A helical surface that mixes greasy side chains with charged ones poses a double problem: a binder has to cover the nonpolar patches closely without stranding a charge away from water. Here that surface belonged to ATP synthase subunit delta from Planctomycetota, where leucines, methionines and phenylalanines lay among glutamates and arginines. The binder was a nanobody of 120 residues.

Target sequence: MATEYDITSAAAAVYAESLLELAREAGKADEIADELSQLLALGKSHPTFAAMMHSAALDDDARRGILQRMFAGRVNPLVLNLMLVLNDRQRSHIFRQVCAAYQRKLDESAGRTAVYVSTAVALDDAARSRVRDEVRRLTGLDSRFEERIDPSILGGLIVQAGDRLYDYSVRRRLHDLQHRLHETMKESLVGGVSKFVTQG

Starting nanobody: EVQLVESGGGLVQAGGSLRLSCAASGFISSNSLTTWYRQAPGKEREWVAAIFGDGVPFYADSVKGRFTISRDNSKNTVYLQMNSLKPEDTAVYYCNVLVFRGRIGPDDYWGQGTQVTVSS

Backbone model:
């Protein structure tokens, strides 16, 4: 076997499992998941944090001090301790993988499934609740939403739950109508006979 | 509420110096991160130097030893001293400030940018 395990992936799983155990003992598993998600979003929008975690120009003692000053009292102590432990072990580069593994383990233990929802405009709370109820009816699982705004769908929504994709967008309906009109015109030109459409 | 105004850009010959300023119109606490970014034509925006509210500086490798970031809390201003300028330093330079206020999602402020052009 060329690669039986990814050392980075294996290390991330160990940190995530340990964090989840401690988070559950504190009754803070979901709060910690939210904080990890926000830190990832911050790194995405501000590359300085990603560079800080990987830069050889910033030594581990300086990085430790910065992390403490910026986040002490602002995140759960377990989240801050995770960042400090990764820093001290020179594993700051696996932070994203640890966060992903933590969320996956938390979802599995809670019987949840990730649901990706794309809409032309943001869902309000009532619409969000209706989608959640429908996913529960279809899958038997509670859902964790990942929402995305995609104006190109023109209206309606696209929902992905596991391997299933439900495309109820206006874009899809217009595409299907255009395709049906095109095929009907080709049949009329070729055959010269428009046959009965069975109603019923 | 913070408004940022950059200044100090201009045209300079290679080997010369410029000092950029980022003046803030509101309170910037010690729990803040000020970053200078730059964007050259046809390139992605990249960070250059950053300074934490307590004065600890941080530099990208490309400018280390040539640029110095500093802050003056009495004037609510962050400076970028750029020495030994090269034509590849030509870019629009932007000031960004993140202010942490008891939550992870900090307030995010950007200036309008100042042009730096280094001629050979």
């Amino acid at each position: 076997m060329a690669t039986e395990y990814d050392i980075t992936s294996a290390a991330a799983a160990v940190y995530a499992e340990s964090l989840l155990e401690l988070a559950r003992e504190a009754g803070k598993a979901d709060e910690i998941a939210d904080e990890l998600s926000q830190l990832l979003a911050l790194g995405k929008s501000h590359p300085t944090f990603a560079a800080m975690m990987h830069s050889a120009a910033l030594d581990d003692d300086a990085r430790r001090g910065i992390l403490q000053r910026m986040f002490a009292g602002r995140v759960n102590p377990l989240v801050l301790n995770l960042m400090l432990v990764l820093n001290d072990r020179q594993r700051s580069h696996i932070f994203r993988q640890v966060c992903a593994a933590y969320q996956r383990k938390l979802d599995e233990s809670a019987g949840r499934t990730a649901v990706y929802v794309s809409t032309a405009v943001a869902l309000d709370d009532a619409a969000r609740s209706r989608v959640r109820d429908e996913v529960r009816r279809l899958t038997g699982l509670d859902s964790r939403f990942e929402e995305r705004i995609d104006p190109s769908i023109l209206g309606g929504l696209i929902v992905q739950a596991g391997d299933r994709l439900y495309d109820y967008s206006v874009r899809r309906r217009l595409h299907d109508l255009q395709h049906r009109l095109h095929e009907t015109m080709k049949e009329s030109l070729v055959g010269g006979v428009s046959k009965f459409v069975t109603q019923g | 509420e913070v408004q940022l105004v950059e200044s100090g850009g201009g045209l300079v010959q290679a080997g010369g110096s410029l000092r950029l300023s980022c003046a803030a119109s509101g309170f910037i606490s010690s729990n803040s991160l000020t970053t200078w970014y730059r964007q050259a034509p046809g390139k992605e925006r990249e960070w250059v130097a950053a300074i934490f509210g307590d004065g600890v500086p941080f530099y990208a490798d490309s400018v280390k030893g040539r640029f110095t970031i500093s802050r003056d809390n009495s004037k609510n201003t962050v400076y970028l001293q750029m020495n030994s300028l090269k034509p590849e330093d030509t870019a629009v330079y932007y000031c960004n400030v993140l202010v942490f206020r008891g939550r992870i999602g900090p307030d995010d402020y950007w200036g309008q940018g100042t042009q730096v052009t280094v001629s050979s």

All structures were modelled, and every effect on binding was predicted from those models rather than measured. Residues are numbered sequentially along each chain, not by an antibody scheme. Each variant was made from, and compared with, the best design so far, called the template.

The first variant carried L33R, in CDR1. The predicted outcome was a loss of affinity. The binder's L33 had rested against the target's F49, and with arginine the complex could not be modelled reliably. A charge was probably a poor match for this nonpolar spot. The starting design remained the template.

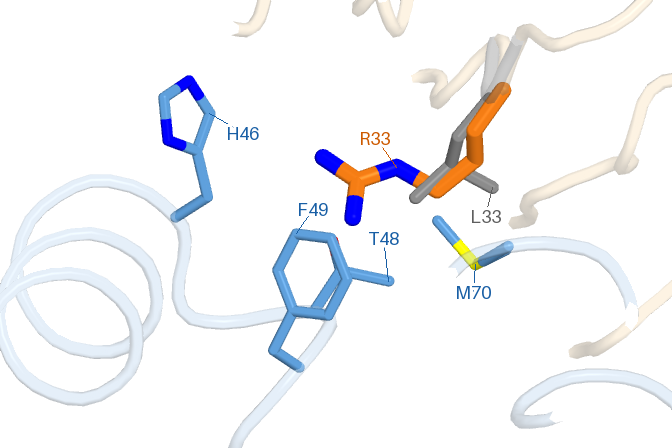
L33R laid onto the earlier pose near the target's H46, T48, F49 and M70, with the old side chain gray, the new one orange and target residues blue. These views use one predicted model apiece and draw its polar contacts as dashes; some don't hold up in repeat predictions, and the text doesn't count them.

Adding G105D, in CDR3, was expected to make binding about the same. The glycine had only grazed the target's Q38, and the aspartate found no lasting partner. Elsewhere the binder's T35 gained a hydrogen bond to the target's T48, while its N31 and F100 lost contact with the target's R74 and L42, respectively. These shifts may have cancelled out, and the replacement was not kept.

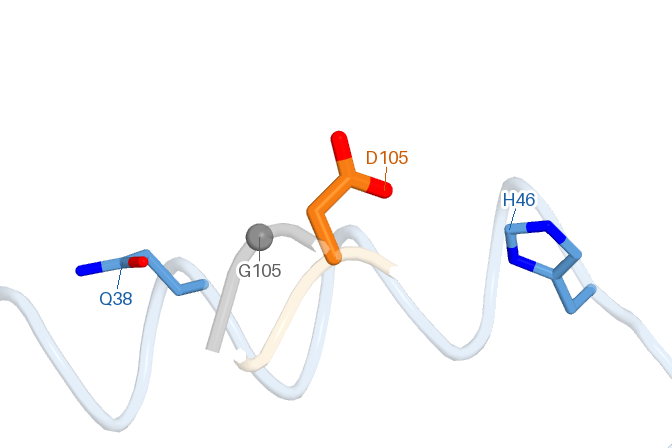
G105D with the target's Q38 and H46.

For S30G in CDR1 together with I104V in CDR3, the computed verdict was improved binding. Position 30 made no steady target contact with either residue. The smaller V104 kept isoleucine's contacts with the target's Q38, L39 and V75, gave up E35, and formed a backbone-to-backbone hydrogen bond with R74. The binder's R103 also gained a salt bridge to the target's E35. The loop may have settled more comfortably, though neither replacement was tested alone. Both entered the template.

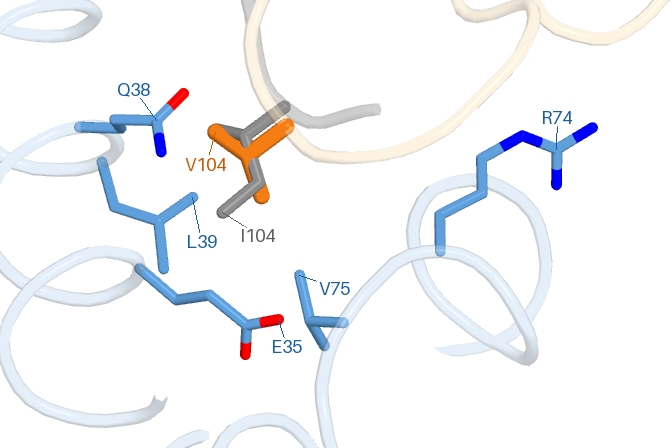
I104V with the target's E35, Q38, L39, R74 and V75.

Pairing F58M in CDR2 with G102V in CDR3 made predicted binding much weaker. The binder's F58 had lain against the target's T48 and M52, while G102 merely brushed R74. The variant had no dependable pose. Losing a flat ring or stiffening the loop could each have been responsible, and the template stood.

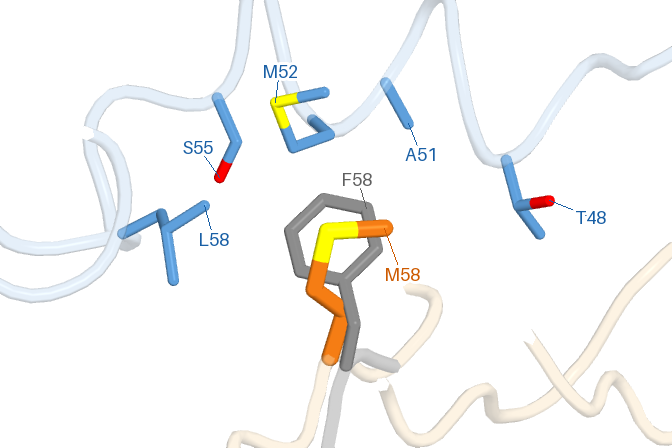
F58M with the target's T48, A51, M52, S55 and L58.

Next came F100M, in CDR3, for which the predicted outcome was a large loss of affinity. The binder's F100 had nestled against the target's L42, M70 and F71, with its backbone hydrogen-bonded to R74. Methionine yielded no convincing complex and was dropped. Since it is also nonpolar, greasiness alone seemed insufficient here, and the ring's shape and rigidity probably mattered.

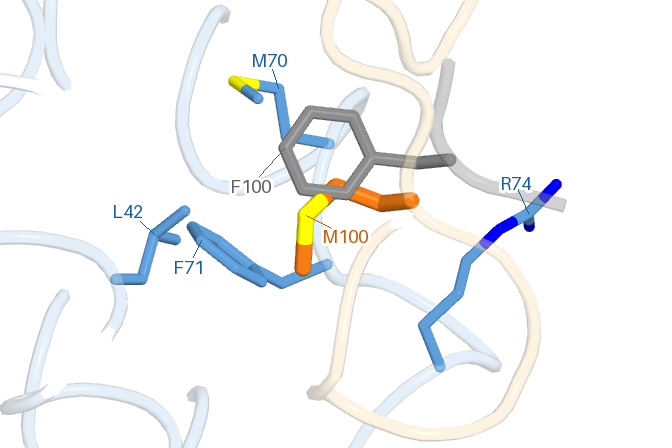
F100M with the target's L42, M70, F71 and R74.

Adding F100R and G102R to the template was expected to make binding far weaker. No trustworthy pose emerged. One arginine replaced the ring among the target's L42, M70 and F71, and both occupied positions near its positively charged R74. Burial of charge and repulsion were plausible causes, and neither replacement was retained.

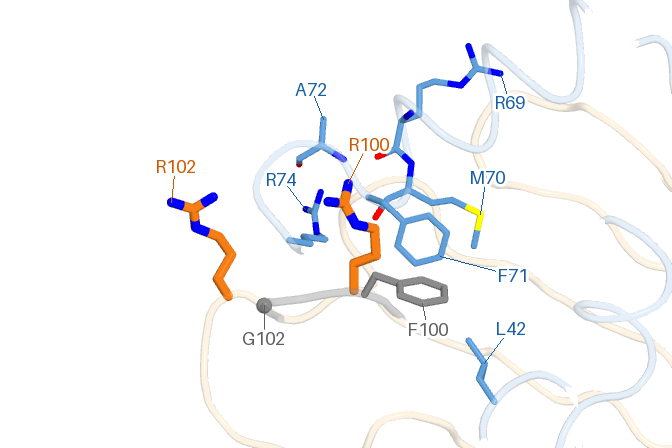
F100R and G102R laid onto the earlier pose near the target's L42, M70, F71 and R74.

The modelled verdict on D54T in CDR2 with R103W in CDR3 was reduced binding. In the template, D54 had formed a salt bridge with the target's R69, and R103 another with the target's E35. The neutral replacements could supply neither, and the variant's placement was uncertain. It was set aside, without showing which bridge mattered more.

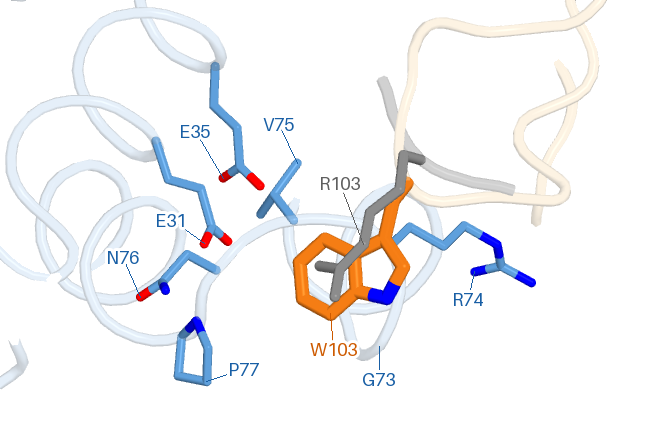
R103W with the target's E31, E35, R74 and V75.

Together, F52T and F58E made computed binding much weaker. These CDR2 rings had covered a largely nonpolar patch, F52 meeting the target's M52, I66 and M70, and F58 its T48 and M52. A short polar side chain and an acid presumably could not cover it in their place. No reliable complex was found, and both phenylalanines stayed.

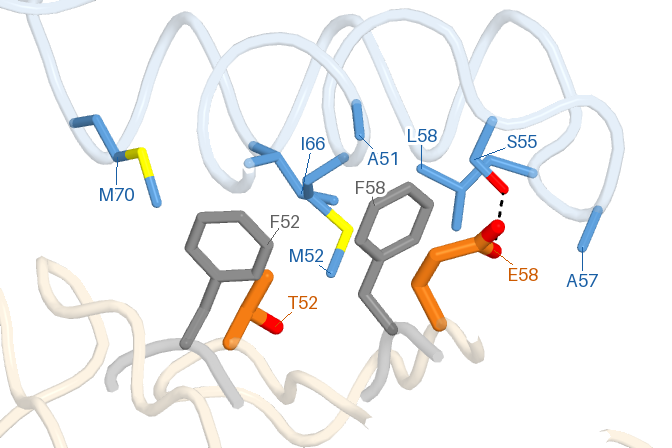
F52T and F58E with the target's A51, M52, L58, I66 and M70.

Another variant carried L33F alone, and the predicted outcome was a gain of affinity. In the current template, L33 had no steady contact with the target, whereas phenylalanine reached its T48, F49 and M70. The binder's F52 also picked up the target's R69, although W47 lost the target's P47. The larger ring apparently filled space that leucine left open, without the charge of arginine. F33 joined the template.

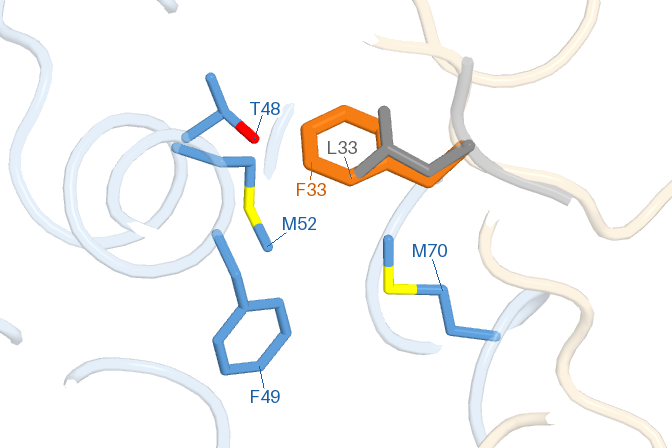
L33F with the target's T48, F49, M52 and M70.

Introducing F100L and R101I into CDR3 was expected to make binding weaker. Leucine preserved the contacts with the target's L42, M70 and F71 and the backbone bond to R74, while I101 lost the arginine's faint touch on R74. The binder's L98 gained the target's L42, but F33 slipped off the target's T48 and F49, and V104 off its E35. The pair was not kept.

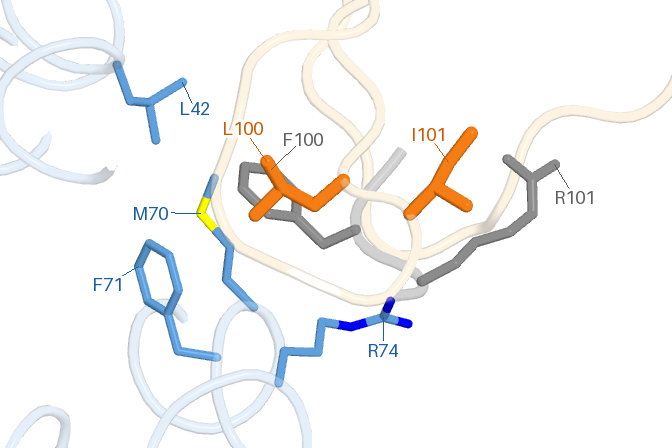
F100L and R101I with the target's L42, M70, F71 and R74.

On F100L by itself, the computed verdict was reduced binding, so R101I was not needed for a loss. L100 touched the target's M70, F71 and R74 and kept the backbone bond, but no longer reached L42. Despite new contacts from the binder's N31, F33 and L98, F33 again lost the target's F49 and V104 its E35. Leucine probably filled the site less well than a ring, and the template was unchanged.

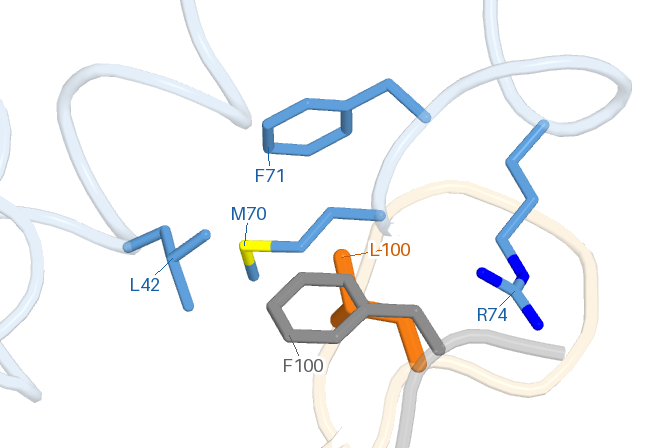
F100L with the target's L42, M70, F71 and R74.

Combining F52L with F100W made predicted binding far weaker. The binder's F52 had leaned on the target's I66, R69 and M70, and F100 on its L42, M70 and F71. The variant could not be placed with confidence and was discarded. Leucine may have been too small or tryptophan too bulky, but the two effects could not be separated.

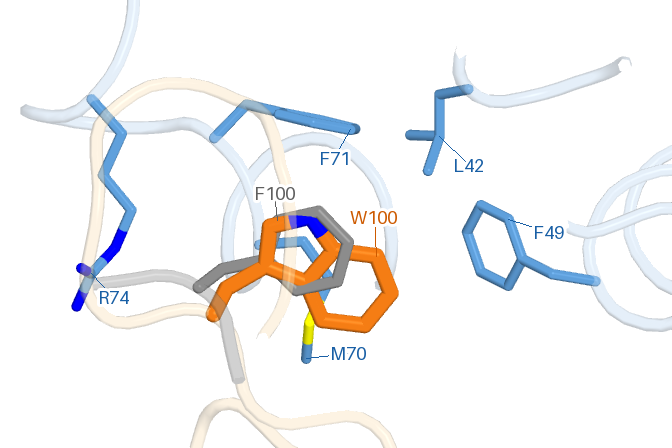
F100W with the target's L42, F49, M70, F71 and R74.

For F100Y, the predicted outcome was a gain of affinity. Tyrosine retained phenylalanine's contacts and backbone bond, and extended to the target's L39, R74 and V75. The binder's N31 gained the target's R69 and L98 its L42, while F33 lost the target's F49 and V104 its E35 and Q38. No hydrogen bond appeared for the hydroxyl, so the benefit probably came from keeping a six-membered ring while adding reach. Y100 was carried forward.

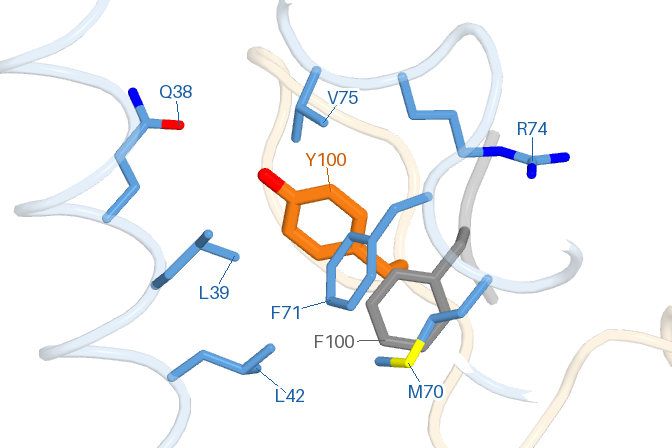
F100Y with the target's L39, L42, M70, F71, R74 and V75.

Adding A50G in CDR2 and P106R in CDR3 was expected to make binding tighter. Position 50 only skimmed the target's T48, before and after. R106 kept proline's contact with the target's L42 and added a hydrogen bond to S45, as suits a long side chain with a polar tip. Contacts also shifted around the binder's N31, F33 and F52. The new bond may have helped, but the gain belonged to the pair, and both entered the template.

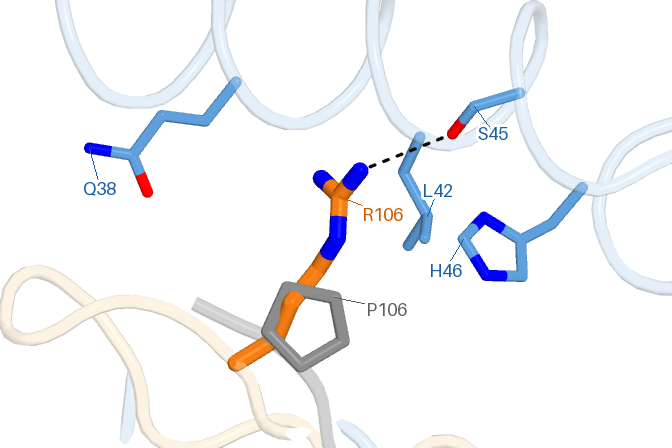
P106R with the target's Q38, L42, S45 and H46.

The modelled verdict on F52Y with R103S was greatly reduced binding. The binder's F52 had sat among the target's T48, M52, I66 and M70, and R103 had lain along the target's E31 and E35. No credible pose remained. A hydroxyl may have been unwelcome in the nonpolar patch, or serine may have been a poor substitute beside the acids. Neither was kept.

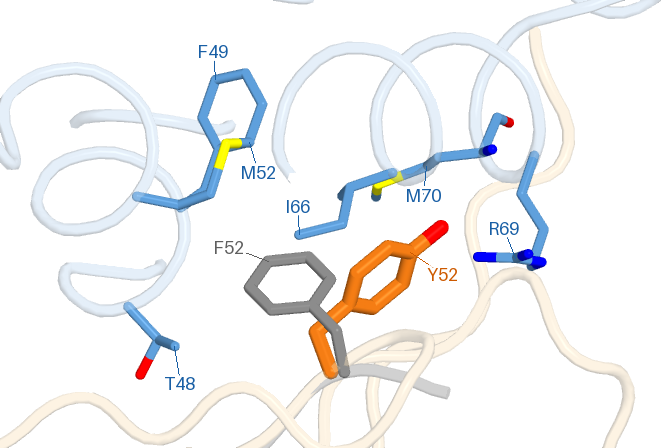
F52Y with the target's T48, F49, M52, I66, R69 and M70.

G102L and R106K, both in CDR3, made predicted binding essentially no different. L102 rested against the target's R74, which glycine had hardly touched. K106 met the target's H46, giving up arginine's contact with L42 and its bond to S45. Gains and losses may have balanced, and the template stood. Evidently position 102 did not have to be glycine.

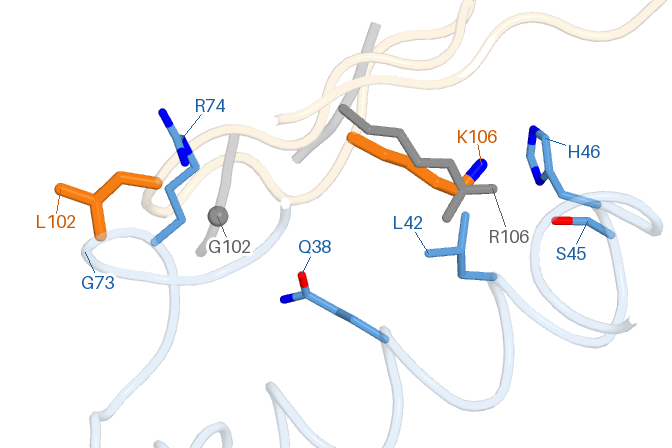
G102L and R106K with the target's L42, S45, H46 and R74.

With G50Y and F52Y in CDR2, the predicted outcome was a large loss of affinity. The binder's G50 had made only glancing contact with the target's T48, which F52 also touched along with M52, I66 and M70. The variant gave no reliable structure for the complex and was dropped. Crowding at position 50 was possible, and tyrosine at 52 had now featured in two large losses, though never alone.

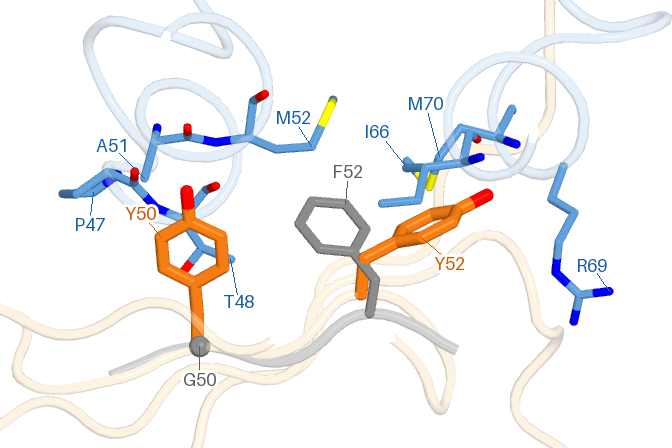
G50Y and F52Y laid onto the earlier pose near the target's T48, M52, I66 and M70.

The best design overall carried S30G, L33F, A50G, F100Y, I104V and P106R. It was predicted to bind far better than the starting nanobody, and its interface was modelled with confidence.

Final nanobody: EVQLVESGGGLVQAGGSLRLSCAASGFISGNSFTTWYRQAPGKEREWVAGIFGDGVPFYADSVKGRFTISRDNSKNTVYLQMNSLKPEDTAVYYCNVLVYRGRVGRDDYWGQGTQVTVSS

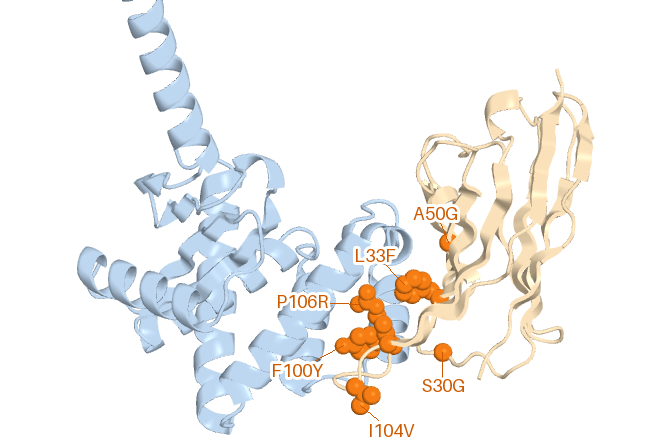
The whole final complex, with the target pale blue, the binder pale orange and side chains that differ from the start as orange spheres.

For this target, the predictions favored aromatic rings at the heart of the interface. The clearest cases were tyrosine at binder position 100, against the target's L39, F71, R74 and V75, and phenylalanine at 33, against its H46, T48, F49 and M70. They also supported keeping the binder's F52 and F58 over the patch around the target's M52, although these were only changed in pairs. Polar partners completed the favored interface: the binder's D54 with the target's R69, R103 beside its E31 and E35, R106 with S45, D108 with H46, and T35 and W47 with T48. Small residues at 30, 50 and 104 accompanied gains, and positions 102, 105 and 106 tolerated some variation. The predictions argued against arginine at 33 and against methionine or leucine at 100. With less certainty, they also disfavored charges at 58 or 100, bulk at 50, any tested substitute for F52, and giving up the charges at 54 and 103.